# Reshaping a minibinder against UPF0311 protein AWL63_04665

Our target was the bacterial UPF0311 protein AWL63_04665: MTDSSVPTLDFVFSIRVAVSAPVETGLVDGHRRRCIPITGGSVDGPRLHGVVMPLGADWQTIDSDGVTELDARYAIMAHDGTIIEVRNRGVRVAAPEVSDRLARGEPVDPALYYFRTAPRFTVAAGPHDWLRRTLFVGAGLRRPDHVLISIYAVG

We started from this 66-residue minibinder: MSKKLDELIEALENRDFDKVKELYPELLEVMKEKGYGVAFETFYDMLKKTGNVEPFIKILKFLKSR

Predicted starting complex, target first:
């Protein structure tokens, strides 16, 4: 049934990214900027198991119109010890008042926001090399102390 | 703290899981104070699930060098 002109999405793994309190870096050209340190987490799914390394951060730009740009750079360690670099850029979009609640770390119904990413992975040759050879889409859920990102391979 | 971390690494290298379990609670509290508590817990959970010591050794050596 797959039409080669219409890409597919196949779930491959989830990343649970644990975070600490945001560090506000200030207004830059009228845009609020902040850094959210990454403190750990887990990776689980049919194609990958591992942990999130306690390094890196999500650098965010929060606009007054409810758009938040996400730019996370970090690493995961697969269960076999392989380190995989992650660059995960995306957007989170909500009504401005909902965006303010999200920024304050308040629980928010996922139906009230759009949270999608386009992660890229860098890894050495070996069993995880498919990550370099595939494009991905991420679907995010923001919790007060972590972000859950479901990763889908684009077929 | 460096000495206790070395003991944990050695216990993992020797696959002495009783010693690992013994050392874990104190080191967890130290790691929490340094901001690495979540990572430390997650690697320990992965060790318990998989039995593979290498990821935990790797992260501990990384944390030690910081």
């Amino acid at each position: 049934m797959t039409d080669s002109s219409v890409p597919t999405l196949d779930f491959v793994f989830s990343i649970r990214v644990a975070v600490s309190a945001p560090v506000e870096t200030g207004l830059v050209d009228g845009h609020r900027r902040r850094c959210i340190p990454i403190t750990g987490g887990s990776v689980d799914g049919p194609r990958l198991h591992g942990v999130v390394m306690p390094l890196g951060a999500d650098w965010q730009t929060i606009d007054s119109d409810g758009v938040t740009e996400l730019d996370a750079r970090y690493a995961i360690m697969a269960h076999d010890g392989t380190i995989i670099e992650v660059r995960n850029r995306g957007v989170r979009v909500a009504a401005p008042e909902v965006s303010d609640r999200l920024a304050r770390g308040e629980p928010v119904d996922p139906a009230l926001y759009y949270f999608r990413t386009a992660p890229r992975f860098t890894v050495a040759a070996g069993p995880h090399d498919w990550l370099r050879r595939t494009l991905f889409v991420g679907a995010g859920l923001r919790r007060p102390d972590h972000v859950l990102i479901s990763i889908y391979a684009v077929g | 703290m460096s000495k206790k971390l070395d003991e944990l690494i050695e216990a993992l290298e020797n696959r002495d899981f009783d010693k690992v379990k013994e050392l874990y609670p104190e080191l967890l509290e130290v790691m929490k104070e340094k901001g690495y508590g979540v990572a430390f817990e997650t690697f320990y959970d992965m060790l318990k699930k998989t039995g593979n010591v290498e990821p935990f050794i790797k992260i501990l050596k990384f944390l030690k060098s910081r």

The site was a patch of strands and loops. The binder's third helix lay across target G40, V51 and H79, its fourth met target M77 and G81, and both reached the target loop of M53, P54 and L55. Every structure and every effect on binding here was computed, not measured.

Each mutant was compared with the parent, meaning the best design up to that point. Swaps always refer to the binder.

## The faces of helices 3 and 4

We began with Y36Q/V38M/K58G. Y36 had rested on target P54 and V38 on target A18 and G40, while K58 lay against target M77 and hydrogen-bonded to the G81 backbone. Predicted binding was weaker, and the mutant had no reliable placement on the target. Glycine removes side-chain packing and tends to loosen a helix, though any of the swaps could have been responsible.

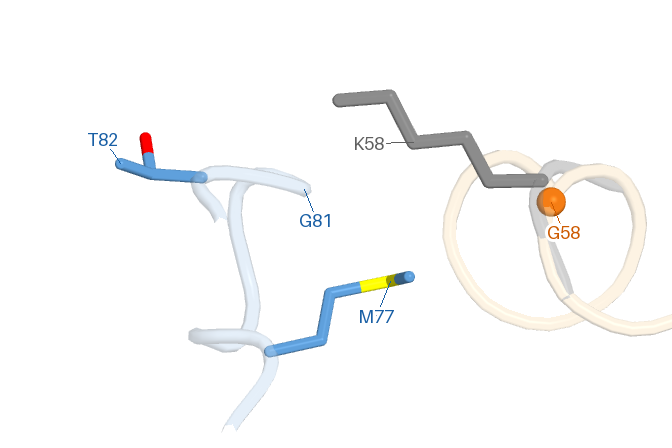
K58G laid onto the parent's pose near target M77, G81 and T82, with the old side chain gray, the new one orange and target residues blue. Only one of the repeated predictions is pictured each time, with dashes for its possible hydrogen bonds; only those that persist from model to model count as bonds in the text.

In A39V/I59D, both original residues had touched target P54, and I59 also met target M53. The calculation disfavored the pair and left the pose uncertain. Aspartate would bring a charge to a nonpolar contact, and branched valine suits a helix less well than alanine; either might have mattered.

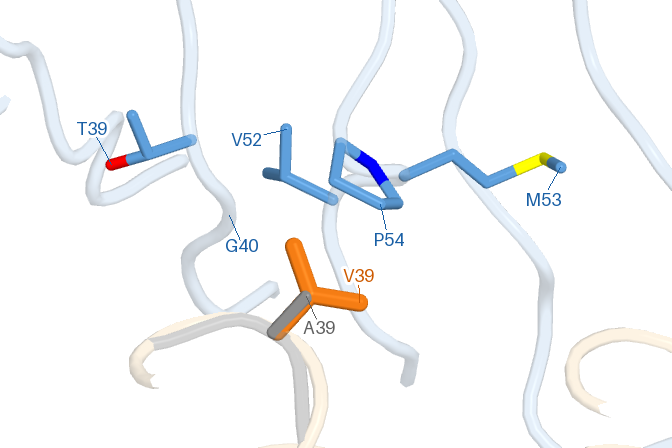
A39V laid onto the parent's pose beside target G40, V52 and P54.

Next came T42S/P55A. T42 had sat against target V51, and the binder's P55 had only grazed target M77 through G81. Predicted binding was stronger, and this became the parent. S42 kept the V51 contact and added a hydrogen bond to the target G41 backbone. A55 stayed marginal, T50 gained contact with target H79, and I59 left target P54. The smaller serine may have set its hydroxyl closer to the strand, while losing proline may have steadied helix 4.

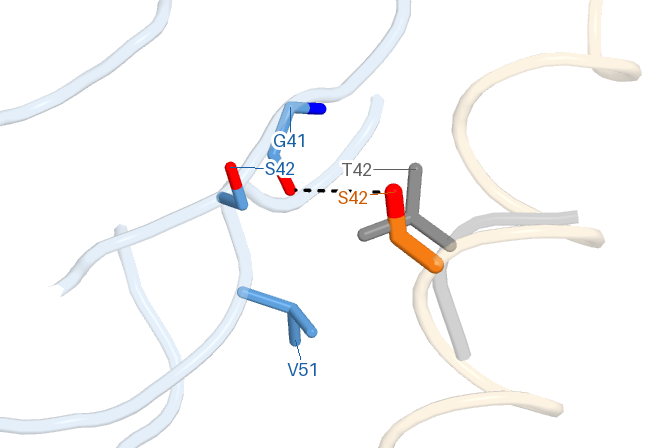
T42S with target G41, S42 and V51.

A39Y/F62L changed two neighbors of target P54, with F62 also covering target L55. This was computed to be highly unfavorable, and no dependable pose emerged. Tyrosine probably needed more room than alanine's place offered, and leucine could have covered less of the loop than the aromatic ring had.

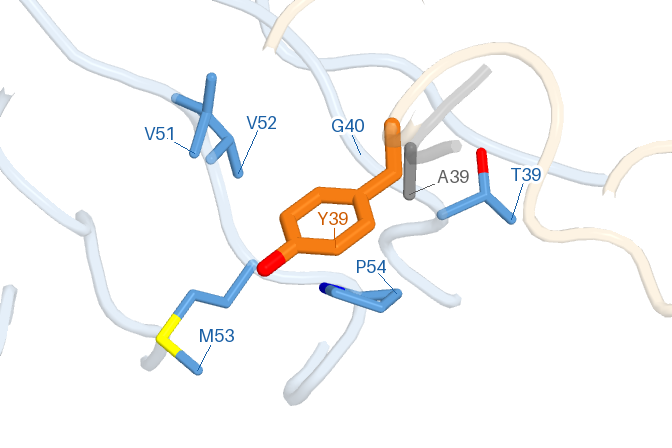
A39Y beside target T39, G40 and V51 to P54.

## The rim and the strand contacts

G35P/K49R/L63T involved residues that had merely brushed the target: G35 at T39, K49 at D44 and H79, and L63 at P54. Predicted binding fell sharply, and the binder's position became uncertain. Such light contacts did not explain the drop. Proline might have distorted the turn into helix 3, or threonine weakened helix 4.

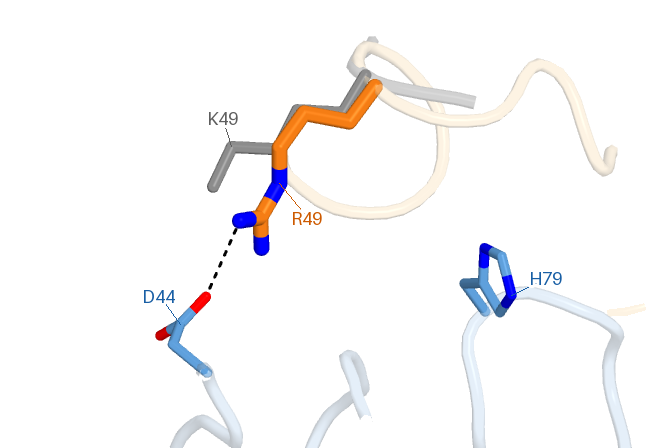
K49R near target D44 and H79.

With A39K/I59Q, the residues replaced were the alanine on target P54 and the isoleucine on target M53. The calculation strongly disfavored this mutant and could not place it convincingly. Both swaps put long polar side chains at nonpolar contacts, where shedding their water would presumably be costly.

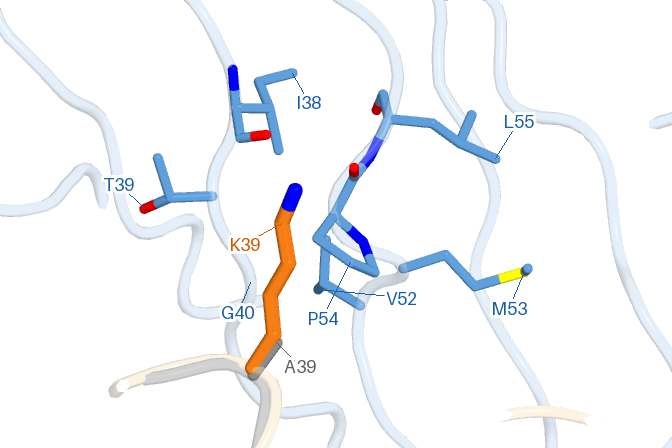
A39K laid onto the parent's pose among target I38 to G40 and V52 to L55.

Then we had S42T/T50V/N52Y. S42 had bonded to the target G41 backbone, T50 had leaned on target H79, and N52 had bonded to that histidine's backbone. Predicted binding was much weaker, with no trustworthy pose. Threonine at 42 had been compatible with docking in the starting design, so I would suspect the changes near H79, where tyrosine could hardly copy asparagine's short reach.

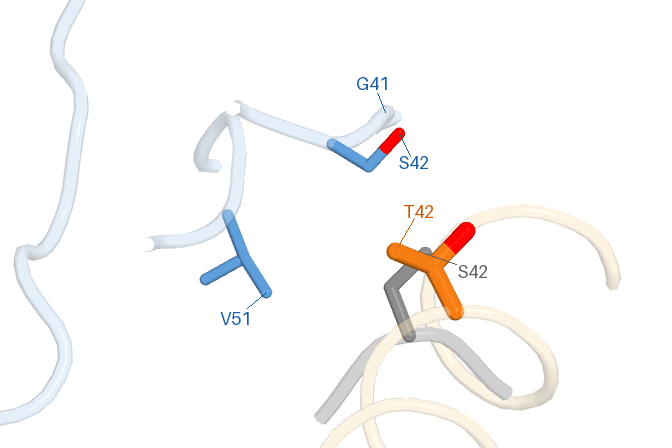
S42T next to target G41, S42 and V51.

S42P/K58E replaced the hydrogen-bond partners of target G41 and G81, which had also touched target V51 and M77, respectively. The result was computed to be very unfavorable, and docking was unresolved. Proline lacks a hydroxyl and disrupts the middle of a helix. Glutamate, unlike lysine, cannot ordinarily donate a hydrogen bond to a backbone carbonyl.

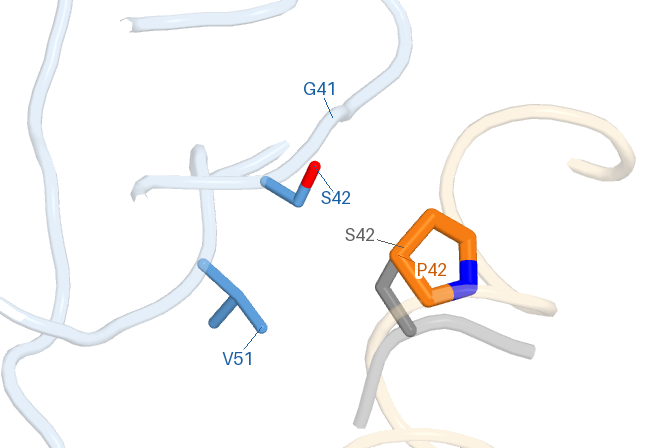
S42P alongside target G41, S42 and V51.

In A39Q/I59W, we again changed the contacts with target P54 and M53. Predicted binding weakened greatly, without a credible pose. Both side chains grew, so crowding was a plausible cause. Every replacement for A39 had been larger than alanine, but each had come with another swap, so its share remained unknown.

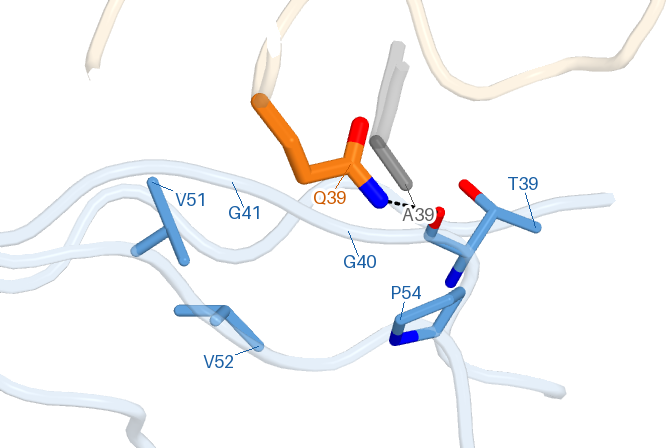
A39Q near target T39 to G41, V51, V52 and P54.

M46L/K49N/A55V altered the side facing target H79. M46 had packed against target V51 and H79, K49 had skimmed target D44 and H79, and A55 had skimmed target M77 and G81. The calculation disfavored it, and its placement was doubtful. Asparagine gave up a positive charge near D44, and valine added branching within a helix, but neither could be singled out.

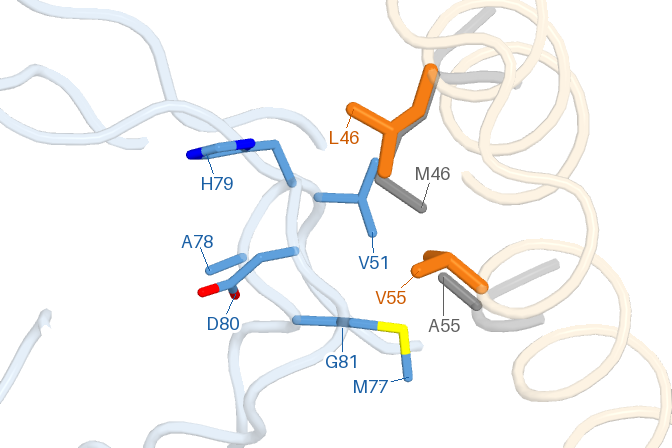
M46L and A55V around target V51 and M77 to G81.

## Around target V51 and P54

Y36L/F43S removed two aromatic rings. Y36 had lain on target P54, and F43 on target V51 and P54. Predicted binding was much stronger, and we had a new parent. L36 kept the proline contact, whereas S43 scarcely reached V51. Elsewhere, M46 gained target H49 and G50, L63 settled on target P54, and T50 lost target H79. Removing bulk may have let the helices seat better, although we could not divide the credit between the swaps.

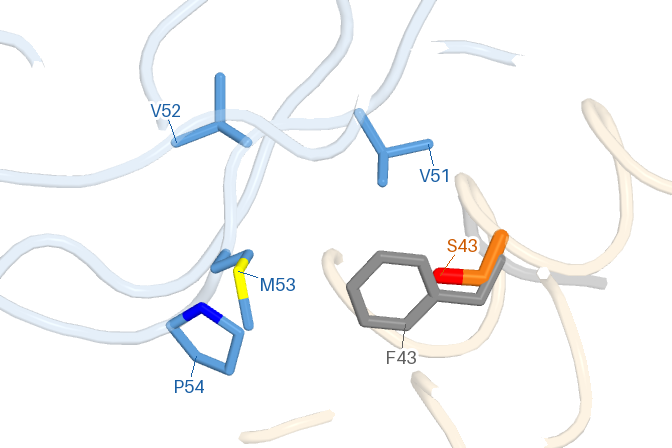
F43S facing target V51, V52, M53 and P54.

In M31L/E54K/I59M, only I59 had made steady contact, with target M53 and M77. This mutant was favored by the calculation and carried forward. M59 retained both partners and added target P54, while L31 and K54 made no lasting contact. A flexible, unbranched, nonpolar chain seemed well suited to spanning that patch, though the other swaps could have helped through the fold or overall charge.

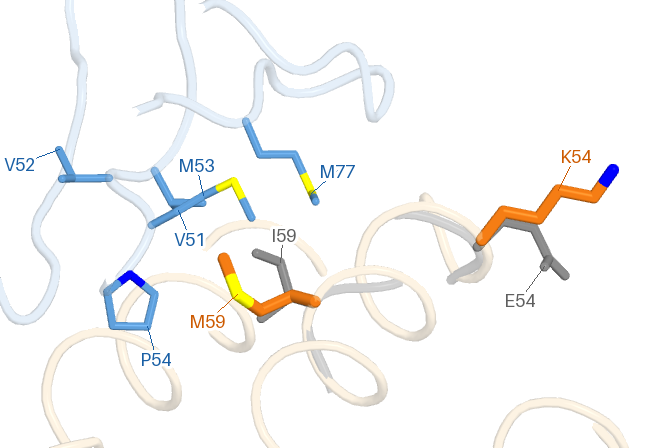
I59M and E54K with target V51 to P54 and M77.

Next was K3E/F40L/L63F. Binder K3 and F40 had no persistent partner on the target, and L63 had touched target P54. Predicted binding was essentially unchanged, so the parent stayed. F63 met the same proline, and the other two positions remained out of contact. The larger ring apparently fitted without adding anything useful.

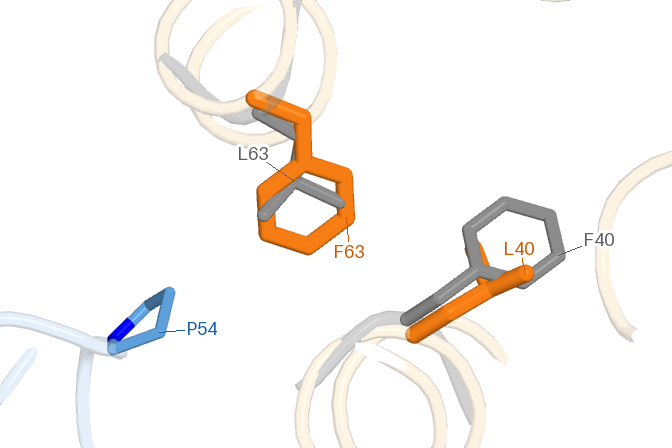
L63F and F40L, shown with target P54.

K3E/V53P changed two binder residues that had both lacked steady contact with the target. It was computed to be unfavorable. Neither new residue engaged the target, yet N52 lost its bond to target H79, M46 lost target H49, and M59 lost target M77. New contacts from A55 to target H79 and K58 to target G81 did not compensate. Since K3E had just appeared in a neutral mutant, the likelier cause was proline shifting the start of helix 4, next to N52.

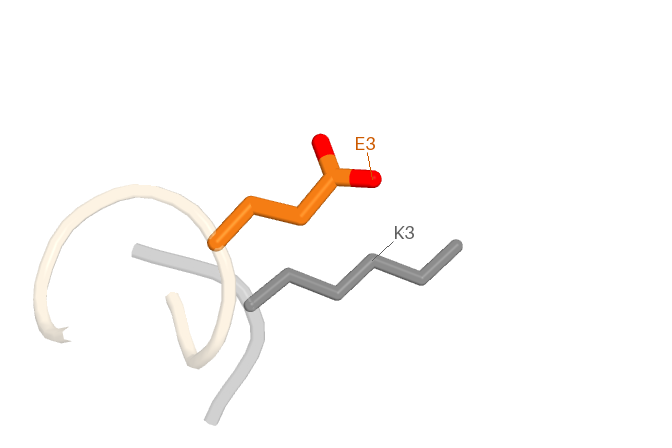
K3E, with no target residue close enough to be drawn.

In M46L/L63F, the methionine had covered target H49, G50 and H79, and the leucine had met target P54. The calculation showed no real preference, and the parent was retained. L46 traded H49 for target V51, F63 stayed on P54, and K58 picked up packing against target G81. Both sites seemed to accept an alternative hydrophobic shape.

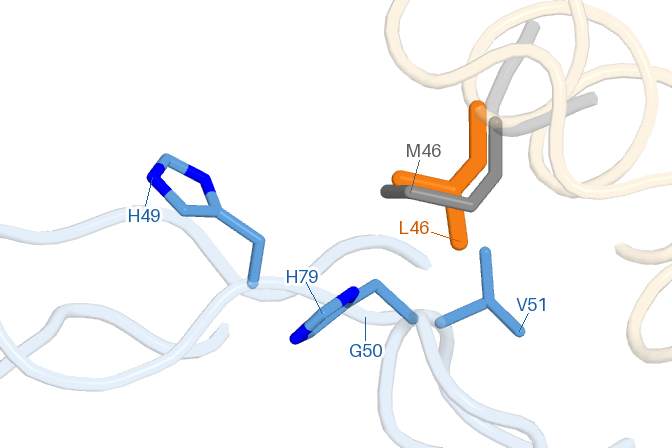
M46L among target H49, G50, V51 and H79.

## Helix 4 and the target loops

F62L/R66H acted near the binder's C-terminus. F62 had spanned target M53, P54 and L55, and R66 had hydrogen-bonded to the P54 backbone. Predicted binding was far weaker. L62 reached only M53, whereas H66 preserved the bond and also packed against P54. That pointed to lost aromatic coverage as the likely cost, consistent with the earlier mutant containing F62L, though the swap was never tested alone.

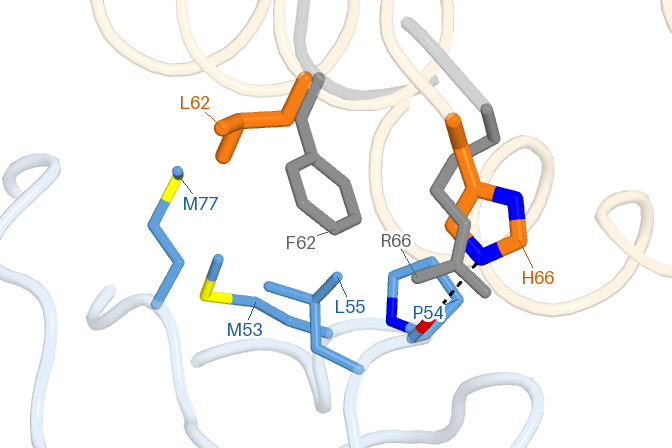
F62L and R66H against target M53, P54, L55 and M77.

L36Y/M59A restored the original tyrosine and shortened the methionine. L36 had touched target P54, and M59 had bridged target M53, P54 and M77. The pair was disfavored by the calculation. Y36 still met P54, but A59 kept only M77. Alanine was probably too short to fill the space beside the loop, and the returning ring may have contributed too.

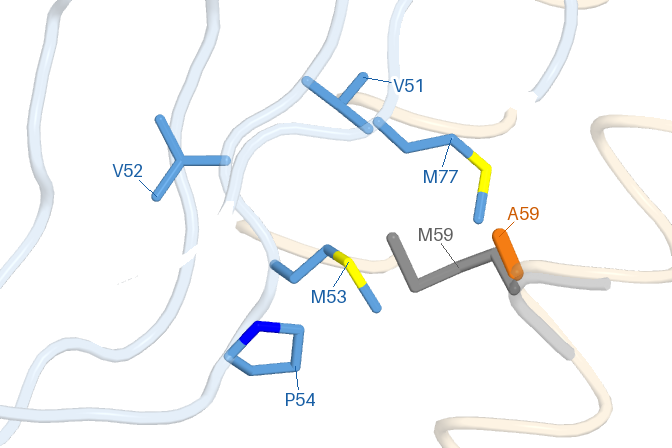
M59A opposite target V51 to P54 and M77.

Then came S42A/A55I/K58Q. S42 had bonded to target G41 and touched V51, and A55 had hovered near the target's H79 loop. K58 had lain along target M77 and I83 while bonding to G81. Predicted binding was weaker. A42 kept V51 but lost the hydrogen bond. I55 pressed against target M77, H79 and D80, and Q58 kept M77 and the G81 bond, adding packing on G81 but losing I83. N52 also lost its bond to target H79. The added packing apparently could not repay the missing hydrogen bonds, and isoleucine may have nudged the loop away from N52.

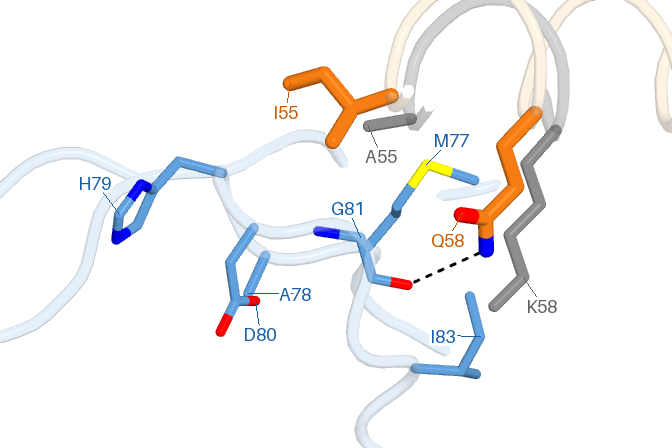
A55I and K58Q beside target M77 to G81 and I83.

E41K/M46L combined a charge reversal at a position with no steady target contact and a change to the methionine on target H49, G50 and H79. The computed effect was about neutral, and the parent stood. K41 stayed out of contact, and L46 again exchanged H49 for V51. Leucine thus looked acceptable here, suggesting that the earlier loss with M46L/K49N/A55V owed more to its companions or to the different parent.

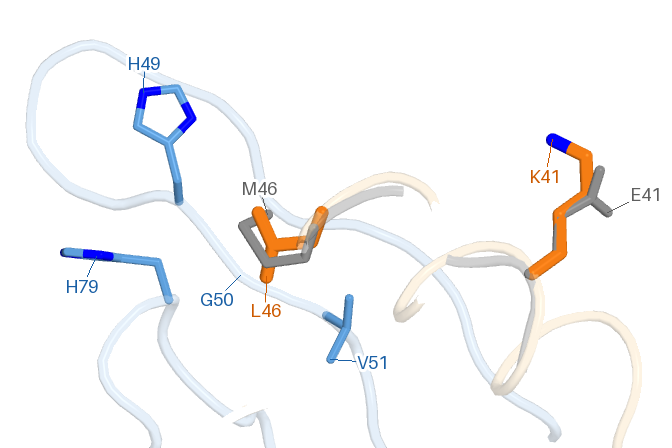
M46L and E41K with target H49, G50, V51 and H79.

## What the target asked of a binder

The best design overall carried T42S/P55A, Y36L/F43S and M31L/E54K/I59M: MSKKLDELIEALENRDFDKVKELYPELLEVLKEKGLGVAFESSYDMLKKTGNVKAFIKMLKFLKSR

Its predicted binding was much stronger than that of the starting design, and its modelled interface was confident.

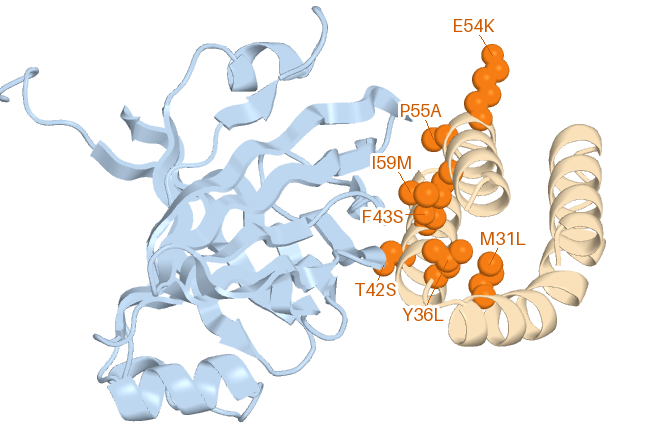
The final complex, with the target pale blue, the binder pale orange and side chains that differ from the start as orange spheres.

The predictions favored a close, nonpolar fit around target M53, P54 and L55. That meant leucine at binder position 36, a small alanine at 39, flexible methionine at 59, an aromatic ring at 62, and leucine or phenylalanine at 63. Along the strands, V38 covered target A18 and G40, and either methionine or leucine served at 46. Small residues at 43 and 55 belonged to favored combinations.

Polar side chains fastened the edges, mostly to the target's backbone: S42 to G41, N52 to H79, K58 to G81 and R66 to P54. Binder K49 also formed a salt bridge with target D44.

The calculation disfavored mutants that enlarged 39, shrank 62, made 59 polar, tiny or very bulky, removed those backbone hydrogen bonds, or introduced proline at 35, 42 or 53. Because swaps always came in groups, these remained inferences, but the predictions leaned toward side chains sized to the surface over extra bulk.